# Mutations at the interface of a minibinder with YvgO

The target was the stress response protein YvgO from the Terrabacteria group, or possibly one domain of it.

Target sequence: MSIPTPLNQSLNQEKPQFKTSAIDLSIGLDLLGIGNSIRDAIVQSNNRSGFVKNCMETAFYSAGQRYNVMVFNLSQGYHNGLRGVKFYGSANYHGVIYGIWVFESGQFTNQGDGGWINWAFKGWFDRNGQTVTFLKP

Starting minibinder sequence: MIIIEGKINAESEEELKKAKEILDKYKDKIEIKVEIEGRTIRFLIFSYSKDDKEYFDNIRKVLKELNKVAKNMEVEVHIDLD

In silico complex, binder last:
């Protein structure tokens, strides 16, 4: 592996779509385990829609099927109103960076293309167009 | 490869010192890169698929210890297929 993510690039303020938050480690979610499970699942992906779906499904099941999941192509606009975030990660698929959130509730608006290669979500929600309102399970 | 990126905005010099001491405690056990500017600590923890259980457990421990002392810590898990 030739190039890991440099510290300053990952924390560059010029990429405001990236959202991090304190992780509640007291609930016992295994961030490394979830990350490793997602990596293993998406290594076998053959296309972008399969990759996006695999990220979503694996995150949901690896977090115990008790939280909502959002996977989103970070190259396009969005409004992040998600709350109770228990895991946040990113995955690179052939140069396209996707965000992966595992969370309790809140609202997410896709401000870009609504195609299956750009986002997937799973859990308990009501959808109105490109705005998804997630409920506590 | 998994990269755990963290950012701590310390509210005091005492908090900054405690967080730095925790990161230093684990530097010989896991691969960590740390950058401190003012009261902000940025760190990267590198985890490879070939690493063993003890290595993974040390990553979990450092995050747990930091969570107890840092009031404002943000974490992102980078899943790098390269």
């Amino acid at each position: 592996m030739s190039i890991p993510t440099p510290l300053n690039q990952s924390l560059n303020q010029e990429k405001p779509q990236f959202k991090t938050s304190a992780i509640d480690l007291s609930i016992g979610l295994d961030l490394l385990g979830i990350g490793n499970s997602i990596r293993d699942a998406i290594v076998q992906s053959n296309n972008r829609s399969g990759f996006v779906k695999n990220c979503m499904e694996t995150a949901f099941y690896s977090a115990g099927q008790r939280y909502n999941v959002m996977v989103f192509n970070l190259s396009q606009g969005y409004h992040n109103g998600l709350r109770g975030v228990k895991f946040y990660g990113s995955a690179n698929y052939h140069g396209v960076i996707y965000g992966i959130w595992v969370f309790e509730s809140g609202q997410f608006t896709n401000q870009g293309d609504g195609g299956w290669i750009n986002w997937a979500f799973k859990g308990w929600f009501d959808r109105n167009g490109q705005t998804v309102t997630f409920l506590k399970p | 490869m998994i990269i755990i990126e963290g950012k701590i905005n310390a509210e005091s010099e005492e908090e900054l010192k405690k967080a730095k001491e925790i990161l230093d405690k684990y530097k010989d056990k896991i691969e960590i890169k740390v950058e401190i500017e003012g009261r902000t600590i940025r760190f990267l923890i590198f985890s490879y698929s070939k690493d063993d259980k003890e290595y993974f457990d040390n990553i979990r421990k450092v995050l747990k210890e930091l969570n107890k002392v840092a009031k404002n810590m943000e974490v992102e898990v980078h899943i790098d297929l390269d």

All structures and binding effects described here were inferred by computation, not observed in experiments.

## The binder's strands

Round 1 mutated I to Q at position 79, in strand 4 of the binder, and made binding far less likely, by the model. I79 had rested against target I38, R39 and A91 while its backbone hydrogen-bonded to S90. The variant could not be placed reliably on the target, which suggested that this largely nonpolar site suited a hydrocarbon side chain better than an amide.

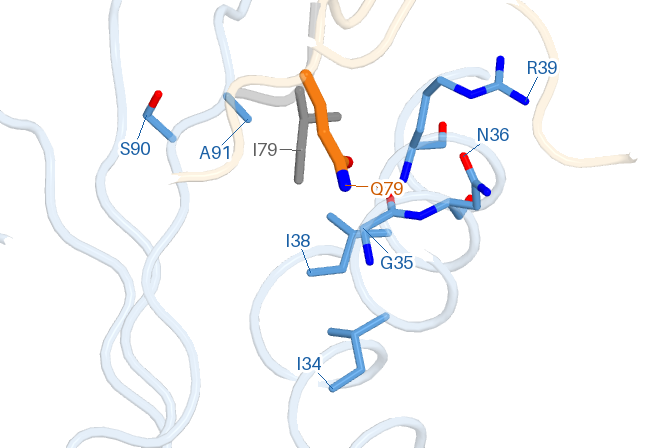
I to Q at position 79, overlaid on the earlier pose near target I38, R39, S90 and A91, with the old side chain gray, the new one orange and target residues blue. The close-ups each come from a single predicted structure, whose polar contacts are dashed; some don't hold up in repeat predictions, and the text doesn't count them.

Round 2 combined I to N at position 2, I to T at position 4 and M to F at position 73, and computed binding fell sharply. Binder I2 had lain against target L32, G35 and R39, whereas I4 only grazed L32 and M73 grazed A22. No dependable complex emerged. Making strand 1 more polar may have cost hydrophobic contact, but no single mutation could be blamed.

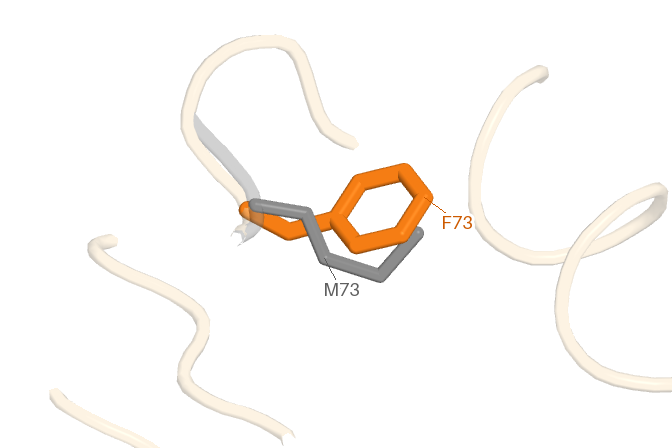
M to F at position 73, overlaid on the earlier pose, with no target residue near enough to draw.

In round 3, E to K at position 35, L to N at position 44 and D to E at position 82 were together predicted to be harmless. None touched the target consistently before or after, which probably explained the tolerance, although the binder shifted and exchanged some contacts elsewhere. The starting sequence remained the working design.

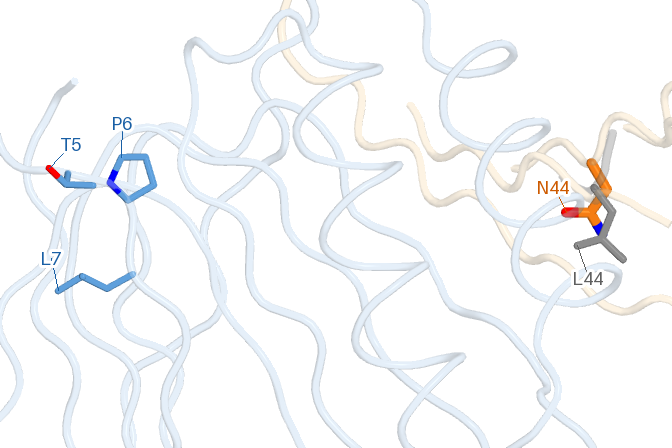
L to N at position 44, with target T5, P6 and L7.

Round 4 introduced F to Y at position 46, in strand 3, and left computed binding about level. Unlike the phenylalanine, the tyrosine brushed target L7, and the binder moved so that its I79 met target G35. These additions apparently mattered little, and the mutation was not kept.

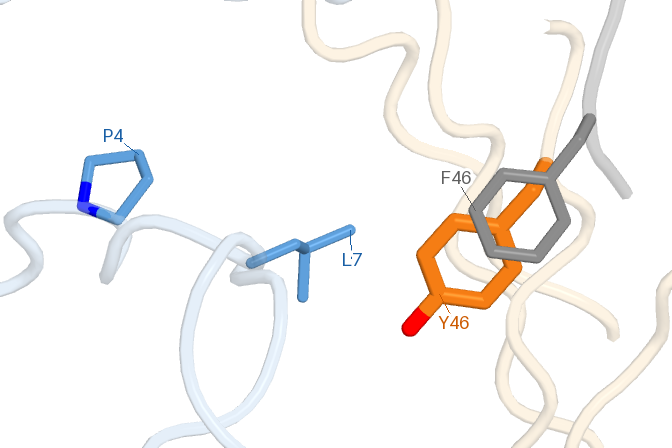
F to Y at position 46, with target P4 and L7.

## Helix 2 and the C-terminal end

F to V at position 56, in round 5, was expected to give neither a stronger nor a weaker binder. Valine preserved the contact with target L32, so an aromatic ring seemed unnecessary. Binder K50 gained a salt bridge to target D40 and contact with N36, while binder N67 and L81 lost target L25 and R39, respectively. The working design was unchanged.

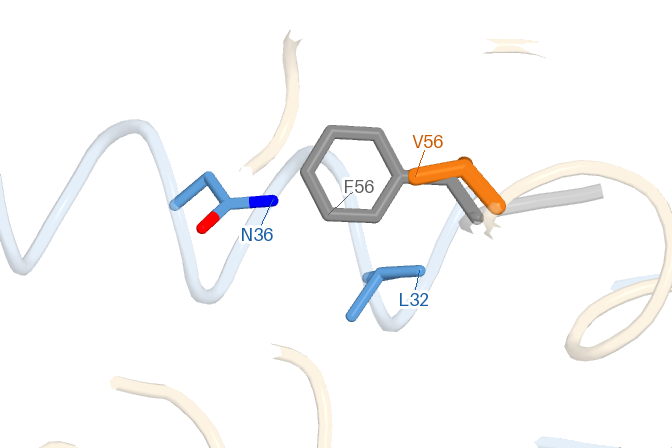
F to V at position 56, with target L32 and N36.

Round 6 changed L to W at position 81, in the C-terminal loop, and was predicted to be harmful. Leucine had contacted target R39 and I42; tryptophan kept I42 but traded R39 for H94. Despite some gains elsewhere, binder I2 lost target L32 and binder E76 lost its hydrogen bond to target S90. The bulky ring may have disturbed the fit, and it was discarded.

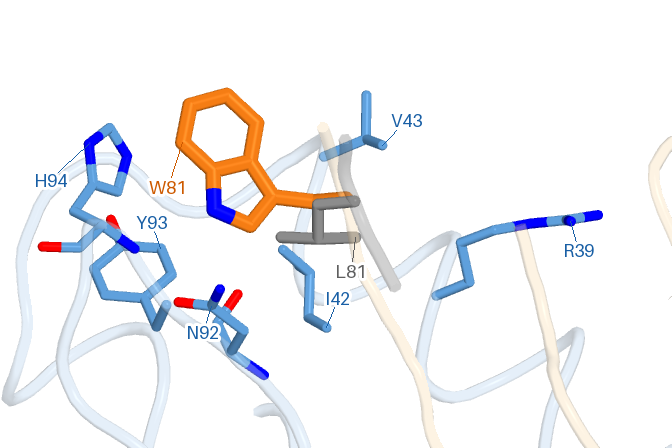
L to W at position 81, with target R39, I42, V43 and H94.

With E to Q at position 74, I to R at position 79 and L to E at position 81, round 7 gave what was expected to be a much weaker binder. E74 had only skimmed target T20, S21 and A22, but the other mutations put charges where hydrophobic side chains had met target I38, R39 and I42. The model found no convincing arrangement. Losing I79 could have sufficed, as in round 1, although the effects were not separated.

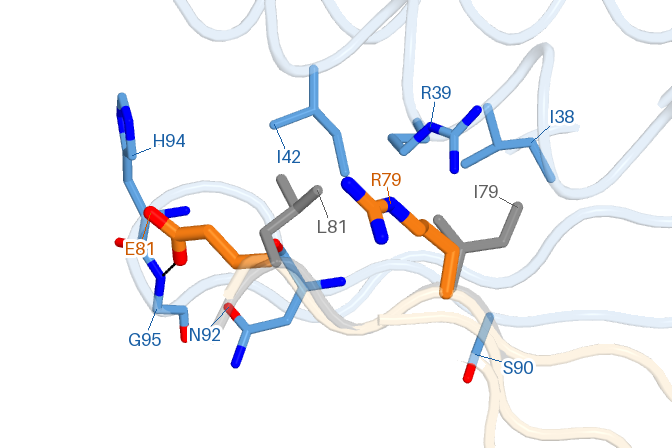
I to R at position 79 and L to E at position 81, with target I38, R39, I42 and N92.

Round 8 mutated D to V at position 80, and computed binding went up. The aspartate had made no persistent contact, and valine only grazed target R39. Binder I2 gained target N36 and binder I79 gained G35, while binder L81 lost R39. These modest changes did not clearly explain the result, though valine's preference for β-strands may have steadied strand 4. This variant became the working design.

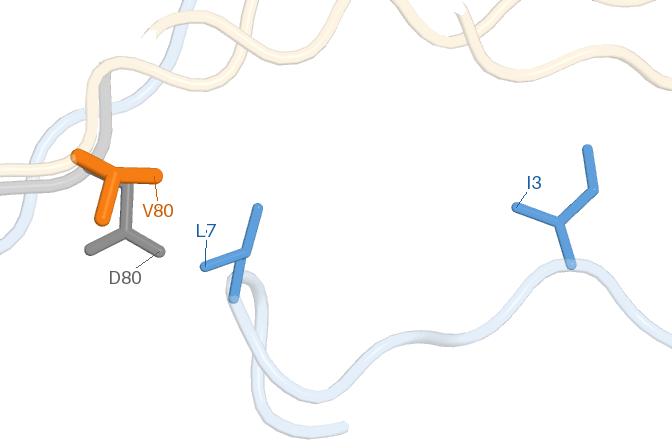
D to V at position 80, with target I3 and L7.

After F to Q at position 56, in round 9, the design was more likely to bind, by the model. Glutamine retained the contact with target L32 and added a hydrogen bond to N36. Binder I4 also settled against L32, and binder K50 reached target N36 and D40. Because the K50 contacts had appeared without benefit in round 5, the amide's hydrogen bond was the more plausible cause. Q56 was carried forward.

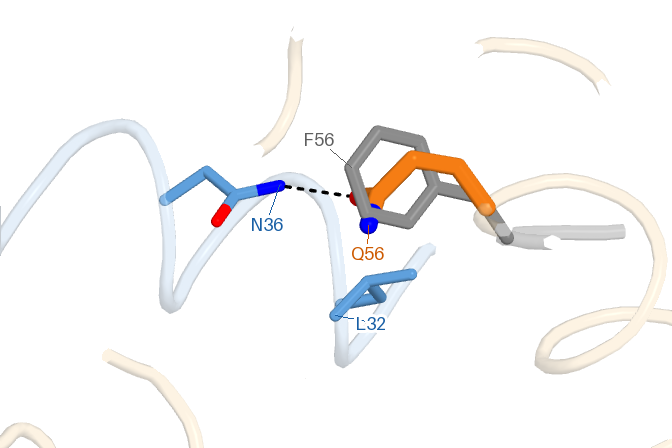
F to Q at position 56, with target L32 and N36.

Round 10 joined N to A at position 67, V to T at position 80 and L to A at position 81, a set predicted to be helpful. Binder A67 still met target L25, and T80 lightly touched target R39, I42 and N92. Position 81 exchanged its contact with I42 for a backbone hydrogen bond to R39. Binder I79 took up I42 and bonded to the backbone of N92, although it lost A91 and binder I4 lost L32. A smaller residue at 81 may have let the strand sit closer, but the credit belonged to the set, which entered the working design.

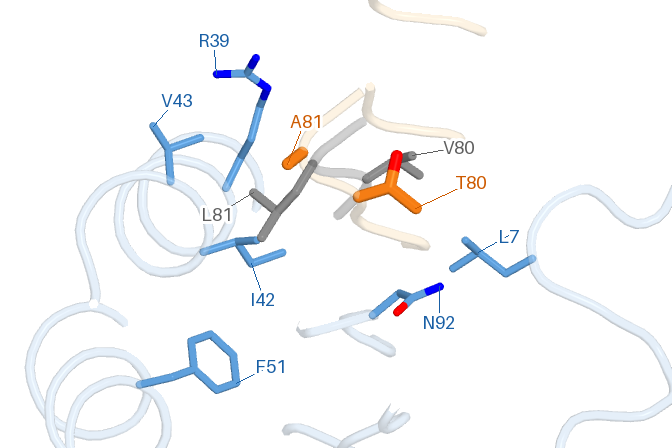
L to A at position 81 and V to T at position 80, with target R39, I42, V43 and N92.

## The surface facing the target's helices

Round 11 made three mutations, V to I at position 34, Q to V at position 56 and A to L at position 81, and computed binding dropped steeply. Position 34 stayed clear of the target. V56 kept target L32 but could not hydrogen-bond to N36, and L81 met target I42 and V43 in place of the backbone bond to R39. Binder A67 and I79 also lost target L25 and I42, respectively. Removing features gained in rounds 9 and 10 probably caused the decline, and the set was rejected.

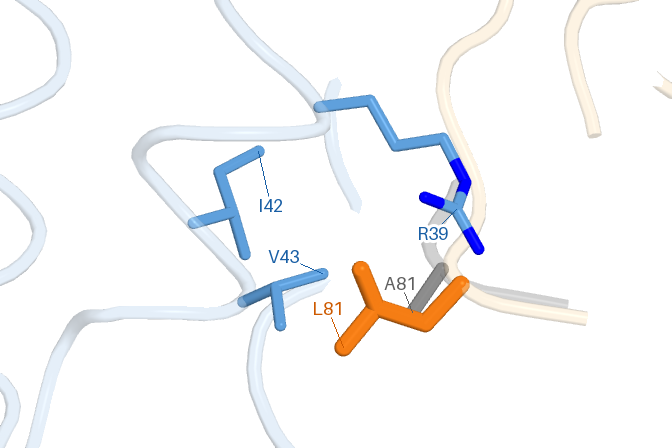
A to L at position 81, with target R39, I42 and V43.

In round 12, I to L at position 2, R to Y at position 42 and I to V at position 59 were predicted to be harmless. Binder L2 kept target L32, G35 and N36 and added R39, V59 still met L32, and binder position 42 remained outside the interface. Similar hydrophobic side chains thus seemed acceptable at 2 and 59, but the working design stood.

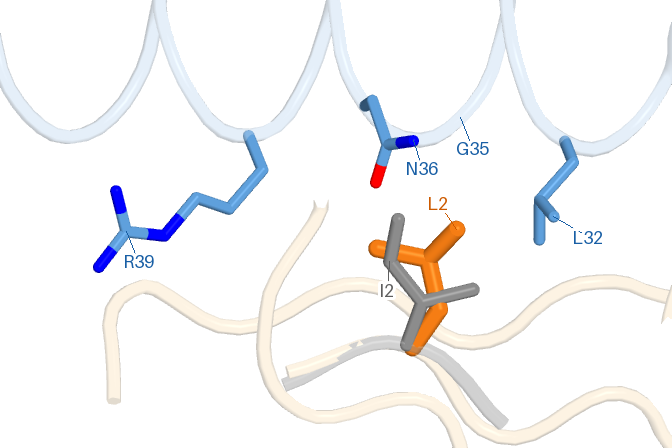
I to L at position 2, with target L32, G35, N36 and R39.

R to L at position 60, in round 13, was expected to yield a weaker binder. Arginine had touched target D30 and L32 and formed a salt bridge with D30, whereas leucine kept only L32. With nothing else changing, the lost charge pair was the likely cause, and R60 was retained.

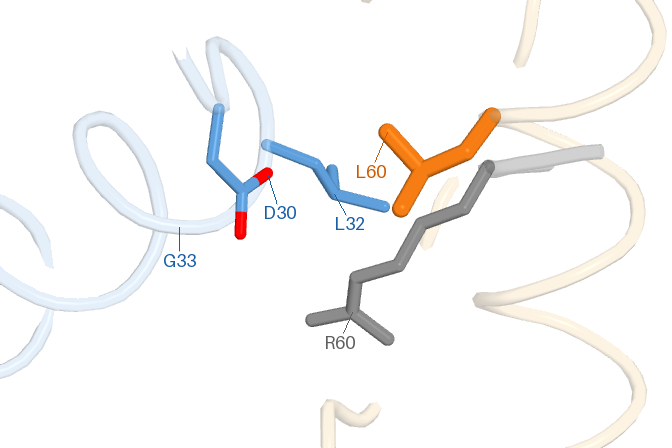
R to L at position 60, with target D30, L32 and G33.

## Strand 4 and the flanking contacts

Round 14 replaced E with A at position 76, and computed binding scarcely moved. Both residues lay against target Y88, so the carboxylate appeared dispensable. The mutation was not adopted.

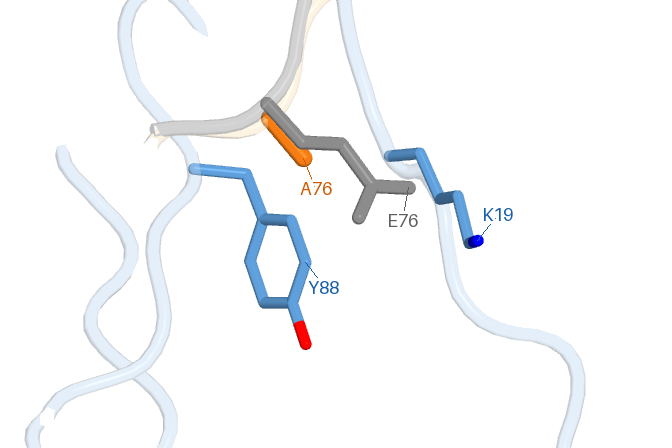
E to A at position 76, with target K19 and Y88.

Round 15 combined E to Q at position 35, Q to F at position 56 and R to K at position 60, which was predicted to be very harmful. Binder position 35 still made no lasting contact. F56 kept target L32 but lacked the hydrogen bond to N36, and K60 preserved the salt bridge to D30 but lost L32. Binder A81 also lost its bond to target R39. Round 9 implicated the return to phenylalanine, though lysine may have contributed. None of these mutations was kept.

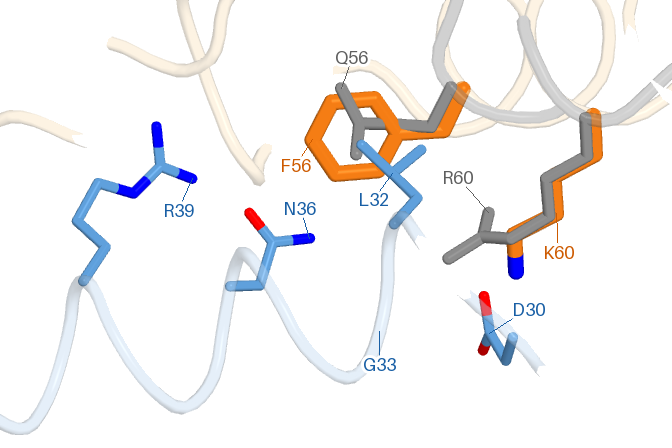
R to K at position 60 and Q to F at position 56, with target D30, L32 and N36.

With A to G at position 81, in round 16, the design was about as likely to bind, by the model. The hydrogen bond to target R39 survived, as suited an interaction made through the backbone. The working design kept its alanine.

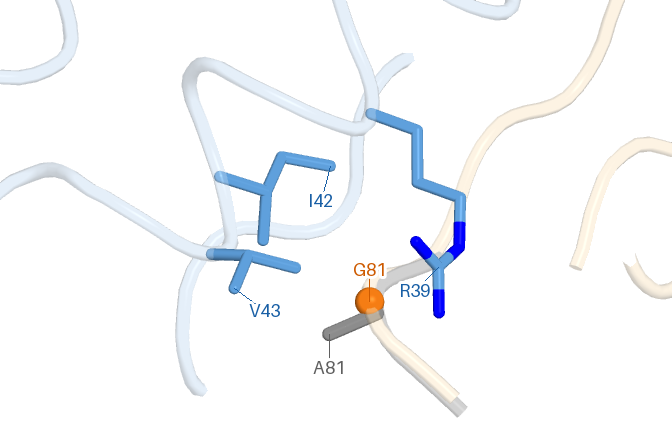
A to G at position 81, with target R39, I42 and V43.

## What YvgO asks of a binder

The best design was that of round 10, carrying Q56, A67, T80 and A81. It had a confidently modelled interface and was expected to be a much stronger binder than the starting sequence.

Final sequence: MIIIEGKINAESEEELKKAKEILDKYKDKIEIKVEIEGRTIRFLIFSYSKDDKEYQDNIRKVLKELAKVAKNMEVEVHITAD

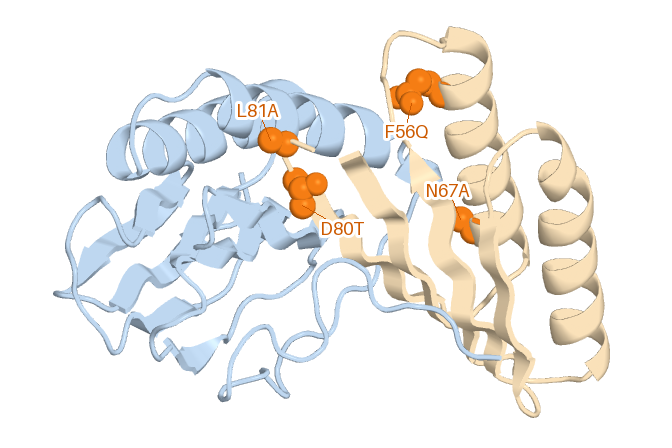
The whole final complex, with the target pale blue, the binder pale orange and side chains that differ from the start as orange spheres.

The predictions favored a binder strand paired with the target's, with the V77 backbone bonded to target Y88 and S90, and the I79 backbone to S90 and N92. Position 79 called for a hydrophobic side chain against target G35, I38, R39 and I42, with no evident tolerance for glutamine or arginine. Position 80 did better with valine than aspartate, and also accepted threonine in combination. At 81, alanine or glycine suited the backbone bond to target R39, whereas tryptophan was unfavorable.

Around target L32, the model favored aliphatic residues at binder positions 2 and 59, glutamine at 56 to reach target N36, and arginine at 60 to pair with target D30. The changes to avoid, by these predictions, were polar or charged residues at 79, added bulk at 81, and purely hydrophobic replacements for Q56 or R60.